# Nanobody substitutions at the surface of ribosomal protein bS6m

Target, small ribosomal subunit protein bS6m from placental mammals: MPRYELALILKAMQRPETAAALKRTIEALMDRGAIVRDLENLGEKALPYRMSAHNQQHNRGGYFLVDFYAPTTTVESVVEHLSRDIDVIRGNIVKHPLTQELKECEGIVPVPPEEKLYSTKKRRK

Starting binder, a nanobody (VHH): QLQLVESGGGLVQAGGSMRLSCAASRNDDIISMGWHRQAPGKQRELVAKIIVRSITYADSVKGRFTISRDNTKNTVYLQMNSLKVEDTAVYYCAALDIVELKWYWGQGTQVTVSS

The two are predicted to dock like this:
């Protein structure tokens, strides 16, 4: 399964609400077949610009990283799920490139790894 | 304040088995529970952890140790099979706070594997 990193920005909230939002996010990943490897809290930080989410403006957020493996089809479903979570300002998923080939025992595949970004950010017109 | 209470350590012969248990005083903020160990003269190392339902093992224990969690009892278990002298260490229960992602530790239980 490919390896991904979710960069999650949650609303600045009190501890119980933050815990609930993180639990929902982790469970959404796992319910869709992800294997969660690690979690990091990067802290509550001022956002680099005022971000809109769910008709609210935010200037601070809680930053978290989630390291996981999942089927490729899971990522879009998770991003859609996170986009509907009122407590999530942003959820960006980056696919880690496979720098380690499978030792070339599968033959030659000329398709290079692609960096792909999956995001909950709404598109502006 | 989270309290962790370990049980089940002791002396065992190489090739034997042992089961460790760890109960948490509460679980509403715990995203992960697991076991670490520290052998004499070595740094503390991860043995096994559960993050929600995802399990991770150190390579040195894969296939021999099994971690499990009873969510209704806030308890994590470590079943240790095919024990080796190298497994001799103080085993610490650990719980990870979901919000700060900070580990809380038990007092540790000694596991001694004799040849």
């Amino acid at each position: 399964m490919p390896r991904y990193e979710l960069a999650l920005i949650l609303k600045a909230m009190q501890r119980p609400e933050t815990a609930a939002a993180l639990k929902r996010t982790i469970e959404a990943l796992m319910d869709r077949g992800a294997i969660v490897r690690d979690l990091e809290n990067l802290g509550e930080k001022a956002l680099p610009y005022r971000m809109s989410a769910h008709n609210q403006q935010h200037n601070r957020g809680g930053y978290f990283l989630v390291d996981f493996y999942a089927p490729t089809t899971t990522v879009e479903s998770v991003v859609e799920h996170l986009s509907r979570d009122i407590d999530v300002i942003r959820g960006n998923i980056v696919k880690h490139p496979l720098t380690q080939e499978l030792k070339e025992c599968e033959g030659i595949v000329p398709v290079p790894p692609e960096e792909k970004l999956y995001s909950t950010k709404k598109r502006r017109k | 304040q989270l309290q962790l209470v370990e049980s089940g350590g002791g002396l065992v012969q190489a090739g034997g088995s042992m089961r460790l248990s760890c109960a948490a005083s509460r679980n509403d903020d715990i995203i992960s529970m697991g076991w670490h160990r520290q052998a004499p003269g070595k740094q503390r190392e991860l043995v096994a952890k559960i993050i929600v339902r995802s399990i991770t093992y150190a390579d040195s224990v894969k296939g021999r140790f099994t971690i499990s969690r009873d969510n209704t009892k806030n308890t994590v278990y470590l079943q240790m099979n095919s024990l080796k002298v190298e497994d001799t260490a103080v085993y610490y229960c650990a719980a990870l706070d979901i919000v700060e992602l900070k580990w809380y530790w038990g007092q540790g239980t000694q596991v001694t594997v004799s040849s």

The site spans a target helix, running from Arg15 to Met30, and a strand from Ile35 to Asn41, with Phe64 nearby. Hydrophobic target residues such as Leu22, Ile26 and Leu39 lie among charged ones such as Lys23, Arg37 and Asp38. The nanobody meets them with its three binding loops, CDR1, CDR2 and CDR3.

All structures and binding effects here are computed, not measured. Numbering is sequential along each chain and follows no antibody scheme. Every substitution is made in the binder, and each trial is compared with its parent, the best design so far.

## Trial 1: Arg53 to Gly, Leu101 to Phe, Trp103 to Thr

In CDR2, Arg53 lies against target Met30 and forms a salt bridge with Asp31. In CDR3, Leu101 touches target Asn41, while Trp103 has no lasting contact. Is this a gain-of-affinity combination?

Result: Yes, predicted affinity improves, and the variant becomes the parent. Phe101 reaches target Glu40 as well as Asn41. Binder Ile98 gains contacts with target Leu39 and Glu40, plus a backbone hydrogen bond to Asn41. Gly53 only grazes the target at Met30. Better CDR3 packing may outweigh the lost salt bridge, but no single substitution can be credited.

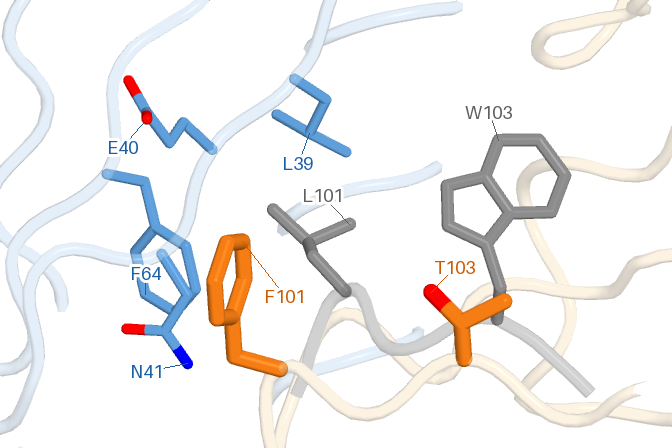
Leu101 to Phe and Trp103 to Thr, with old side chains gray, new ones orange, and target Leu39, Glu40, Asn41 and Phe64 blue. Dashes in these pictures mark polar contacts in a single prediction; the text counts only contacts that most of the models share.

## Trial 2: Leu96 to Ile

Leu96 in CDR3 just brushes target Leu39. Is the Ile variant likely to gain or lose affinity?

Result: Likely to lose affinity, so the parent stays. Ile96 makes no steady contact. Binder Ile98 loses its packing and hydrogen bond on the target strand but picks up Ala19, while binder Phe101 adds target Leu39 and Phe64. Moving the side-chain branch nearer the backbone may reshape the loop unfavorably.

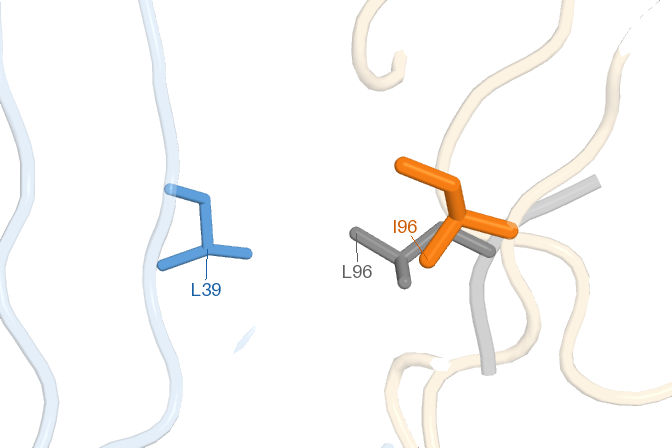
Leu96 to Ile, beside target Leu39.

## Trial 3: Ile51 to His

Ile51 in CDR2 rests on Val36 and Asp38 of the target strand. Is His here a good or bad idea for binding?

Result: A bad idea; predicted binding drops sharply. No reliable bound arrangement emerges. A flat, polar ring is probably a poor replacement for branched hydrocarbon against this strand.

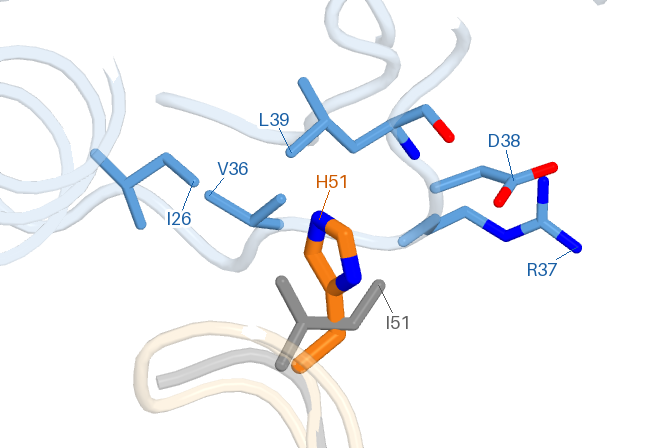
Ile51 to His, laid onto the parent's pose, with target Ile26 and Val36 through Leu39.

## Trial 4: Thr56 to Ser

Thr56 in CDR2 makes glancing contact with target Arg37. Does changing it to Ser hurt binding?

Result: Yes, it hurts predicted binding. Ser56 grazes the same residue and binder Ile31 gains contact with target Ile26, so the contacts do not explain the loss. Threonine's beta branch, a fork next to the backbone, may help hold the local shape.

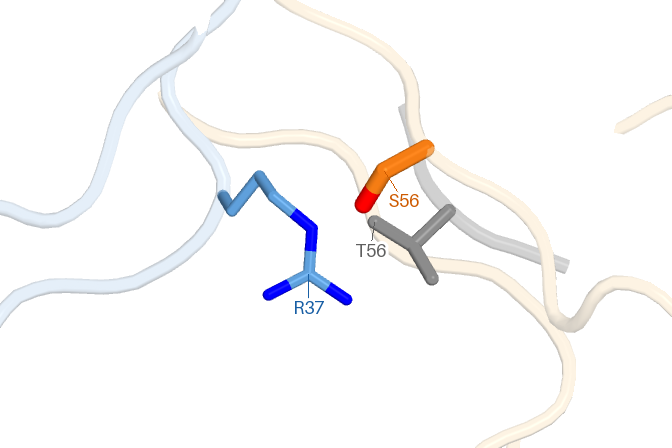
Thr56 to Ser, beside target Arg37.

## Trial 5: Phe101 to Trp

Phe101 in CDR3 sits against target Glu40 and Asn41. Is Phe101 to Trp a gain-of-affinity substitution?

Result: Yes, predicted affinity improves greatly, making this the new parent. Trp101 keeps both contacts and adds target Leu22, Leu39 and Phe64. Its larger ring system probably covers a hydrophobic patch between helix and strand. Its neighbors adjust: Ile98 trades target Leu39 and Glu40 for Ala19 and Lys23, Ile51 gains target Leu39, and Ile31 leaves target Leu22.

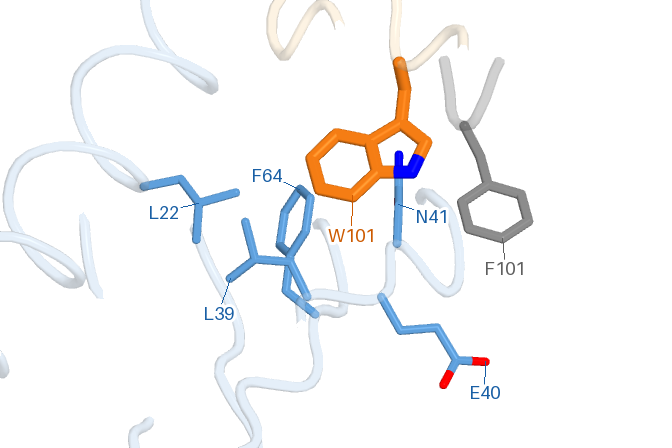
Phe101 to Trp, with target Leu22, Leu39, Glu40, Asn41 and Phe64.

## Trial 6: Ile51 to Thr

Ile51 now touches target Val36, Asp38 and Leu39. Is the Thr variant likely to gain or lose affinity?

Result: Likely to lose a great deal, and its placement on the target is uncertain. Threonine keeps the beta branch but is shorter and polar, which suggests that branching alone is not enough here.

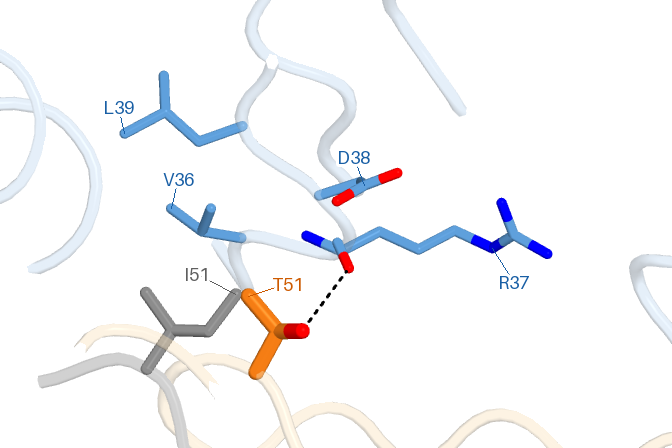
Ile51 to Thr, with target Val36, Arg37, Asp38 and Leu39.

## Trial 7: Ile31, Ser54 and Thr56 to Met

Ile31 in CDR1 contacts target Lys23, Ile26 and Leu39. Ser54 in CDR2 nestles against target Met30, Ile35 and Val36, hydrogen bonding to the Val36 backbone. Thr56 skims target Val36 and Arg37. Are three methionines a good or bad idea for binding?

Result: A bad idea; predicted binding falls steeply, with no dependable model of the complex. Methionine is long and lacks serine's hydroxyl, so position 54 is a plausible cause, but the three effects cannot be separated.

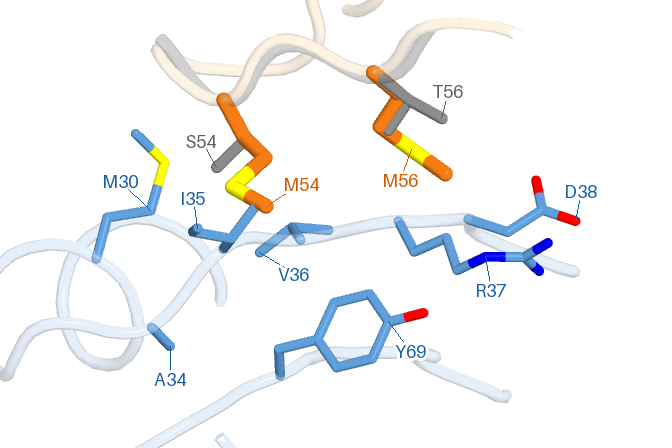
Ser54 to Met and Thr56 to Met, laid onto the parent's pose, with target Met30, Ala34 through Asp38, and Tyr69.

## Trial 8: Val52 to Ile, Glu100 to Gln, Trp101 to Tyr

Val52 in CDR2 meets target Ile26 and Met30. In CDR3, Glu100 lightly touches target Arg15, and Trp101 covers target Leu22, Leu39, Glu40, Asn41 and Phe64. Do these substitutions hurt binding?

Result: Yes, they badly hurt predicted binding. Tyr101 retains only target Glu40 and Asn41, and binder Ile98 loses target Ala19 and Lys23. New contacts fail to compensate, including Ile52 with target Lys23, and Gln100 and binder Asp97 with target Arg15. Losing tryptophan's hydrophobic reach is a likely cause, though it is not isolated here.

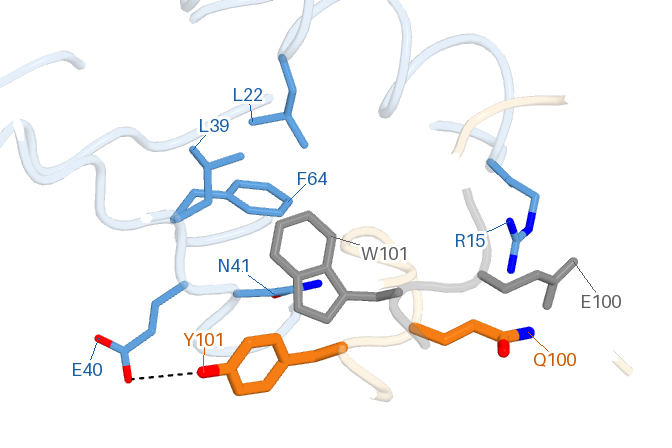
Trp101 to Tyr and Glu100 to Gln, with target Arg15, Leu22, Leu39 through Asn41, and Phe64.

## Trial 9: Ile51 to Val, Ser54 to Tyr, Thr56 to Trp

All three line the target strand: Ile51 on Val36, Asp38 and Leu39, Ser54 hydrogen bonded to Val36, and Thr56 loosely beside Val36 and Arg37. Is this a gain-of-affinity combination?

Result: No, it greatly reduces predicted affinity, and the binder shifts position. Val51 meets target Arg37, Tyr54 meets target Ile35, Arg37 and Tyr69 without the hydrogen bond, and Trp56 finds no stable partner. Binder Lys49 loses its hydrogen bond to the target Arg37 backbone and its salt bridge to Asp38. The added bulk may push CDR2 out of place.

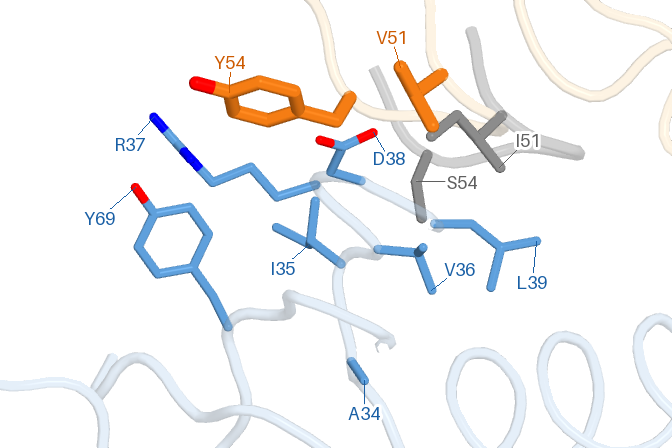
Ser54 to Tyr and Ile51 to Val, with target Ala34 through Leu39 and Tyr69.

## Trial 10: Val52 to Leu

Val52 leans on Ile26 and Met30 of the target helix. Is the Leu variant likely to gain or lose affinity?

Result: Likely to gain affinity, and it becomes the parent. Leu52 holds both contacts and extends to target Lys23, which binder Ile98 gives up. Binder Val99 gains target Ala19. The longer hydrophobic side chain probably fits the helix face more fully. Ile52 reaches the same residues in trial 8, where the other substitutions obscure its effect.

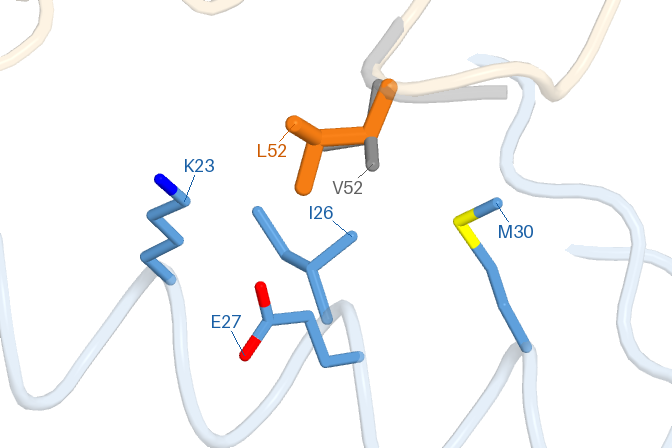
Val52 to Leu, with target Lys23, Ile26, Glu27 and Met30.

## Trial 11: Thr56 to Ile

Thr56 still only skims target Val36 and Arg37. Is Ile here a good or bad idea for binding?

Result: Neither, really. Predicted binding holds about steady, and the parent keeps Thr56. Ile56 settles against target Arg37, while binder Ile51 loses target Asp38. Isoleucine shares threonine's beta branch, which may matter more than the hydroxyl.

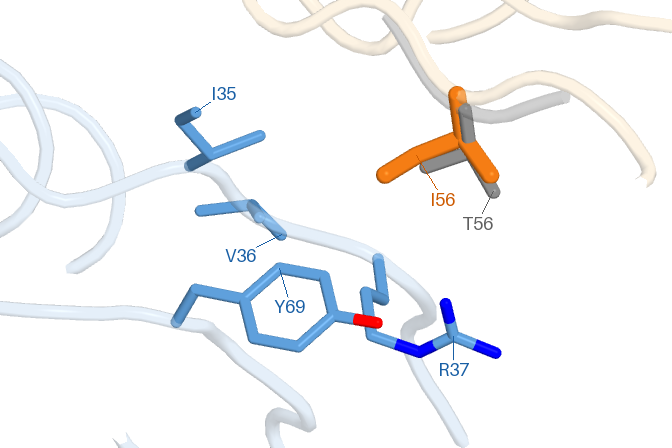
Thr56 to Ile, with target Ile35, Val36, Arg37 and Tyr69.

## Trial 12: Ile51 to Trp, Glu100 to Pro, Trp101 to Leu

Ile51 rests on target Val36, Asp38 and Leu39. Glu100 forms a salt bridge with target Arg15 in this parent, and Trp101 spans the patch around target Leu22, Leu39 and Phe64. Do these substitutions hurt binding?

Result: Yes, predicted binding suffers severely, and the binder cannot be placed with confidence. Crowding at 51, lost charge and a constrained backbone at 100, and a smaller side chain at 101 could each contribute.

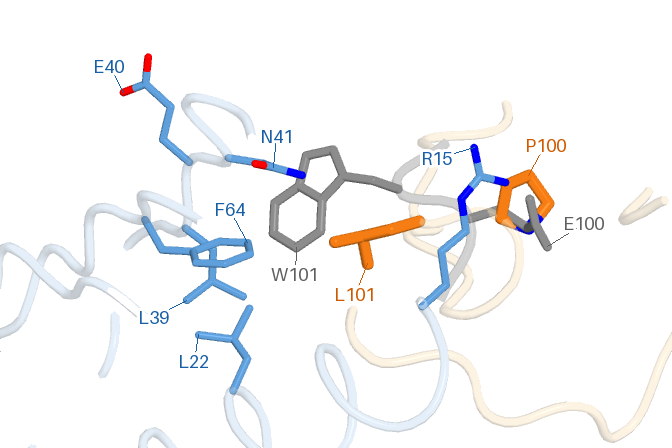
Trp101 to Leu and Glu100 to Pro, laid onto the parent's pose, with target Arg15, Leu22, Leu39 through Asn41, and Phe64.

## Trial 13: Ser54 to Ile

Ser54 fits against target Met30, Ile35 and Val36 and hydrogen bonds to the Val36 backbone. Is Ser54 to Ile a gain-of-affinity substitution?

Result: No, it strongly reduces predicted affinity and leaves the bound structure in doubt. Isoleucine's side chain cannot hydrogen bond and is probably too bulky to sit so near the strand.

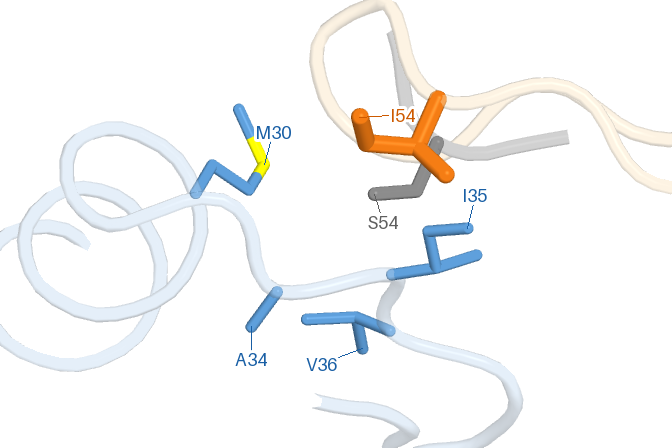
Ser54 to Ile, with target Met30, Ala34, Ile35 and Val36.

## Trial 14: Ile51 to Gln

Ile51 presents a nonpolar surface to target Val36, Asp38 and Leu39. Is the Gln variant likely to gain or lose affinity?

Result: Likely to lose heavily, with no trustworthy binding geometry. As with His and Thr, a polar group seems ill suited to a spot beside the target's valine and leucine.

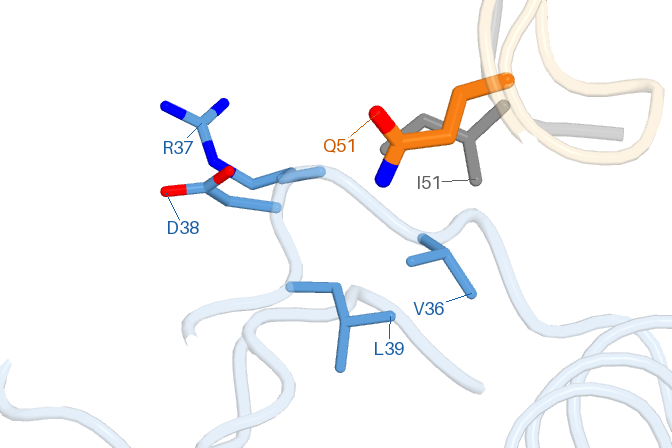
Ile51 to Gln, with target Val36, Arg37, Asp38 and Leu39.

## Trial 15: Thr56 to Val

Thr56 sits at the interface edge, just reaching target Val36 and Arg37. Does Val, which swaps its hydroxyl for a methyl, hurt binding?

Result: No, predicted binding is essentially unchanged, and the parent stays. Val56 lies against target Arg37, while binder Ile31 loses target Lys23 and binder Ile51 loses target Asp38 and Leu39. With Thr, Ile and Val comparable and Ser worse, beta branching again appears to be the useful feature.

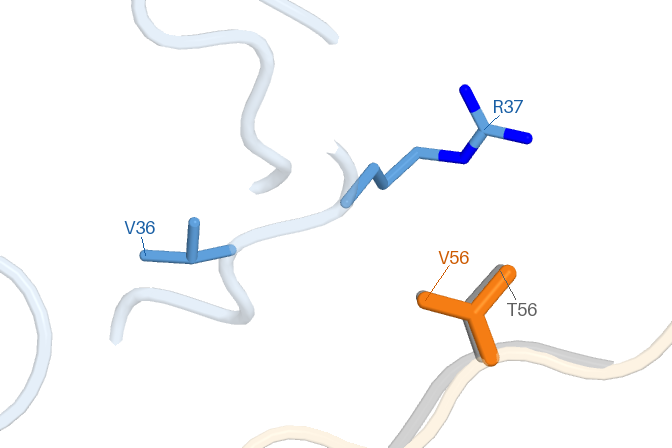
Thr56 to Val, beside target Val36 and Arg37.

## Trial 16: Ser54 to His

Ser54 hydrogen bonds to the target Val36 backbone, alongside Met30 and Ile35. Is His, also polar but larger, a good or bad idea for binding?

Result: A bad idea; predicted binding drops sharply. His54 contacts target Ile35 and Arg37 but makes no such hydrogen bond. Binder Ile31 loses target Lys23 and Leu39, and binder Ile51 loses target Val36, although binder Asp29 gains a salt bridge to target Lys23. Polarity apparently cannot replace serine's compact fit.

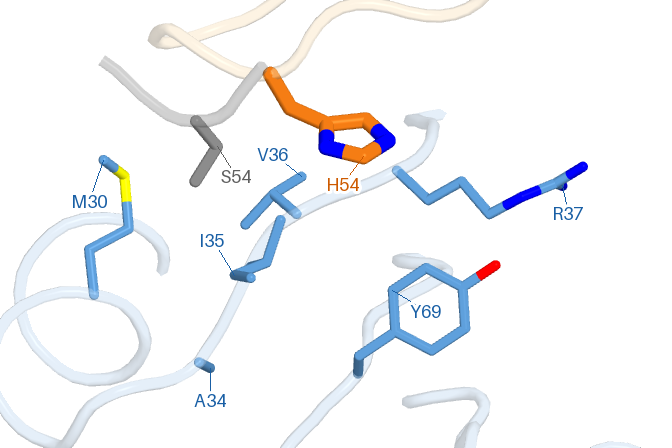
Ser54 to His, with target Met30, Ala34 through Arg37, and Tyr69.

## The best design

The trial 10 variant ranks highest, with a confidently modelled interface and far better predicted binding than the start. It carries Val52 to Leu, Arg53 to Gly, Leu101 to Trp and Trp103 to Thr.

Final sequence: QLQLVESGGGLVQAGGSMRLSCAASRNDDIISMGWHRQAPGKQRELVAKIILGSITYADSVKGRFTISRDNTKNTVYLQMNSLKVEDTAVYYCAALDIVEWKTYWGQGTQVTVSS

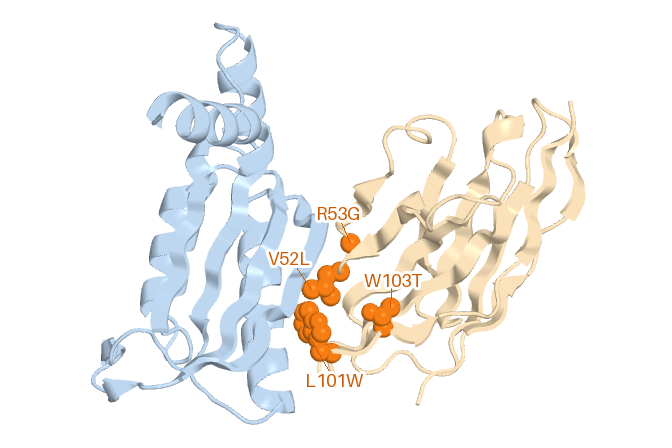
The whole final complex, with the target pale blue, the binder pale orange, and side chains that differ from the start as orange spheres.

## What this target wants from a binder

The predictions favor hydrophobic coverage of both helix and strand. Binder position 101 does best with tryptophan, whose broad ring reaches target Leu22, Leu39 and Phe64. At 52, leucine is favored over valine against target Lys23, Ile26 and Met30. Binder Ile31, Ile98 and Val99 add further packing, while Lys49 and Glu100 pair with target Asp38 and Arg15, respectively, though none of these five is tested alone.

Along the strand, the predictions favor keeping the binder's hydrophobic Ile51 and its small Ser54, which hydrogen bonds to the target backbone. Position 56 accepts beta-branched Thr, Ile or Val, and 96 prefers Leu to Ile. The computed results argue against polar side chains at 51, bulky ones at 54, serine at 56, and the tested combinations that give up Trp101.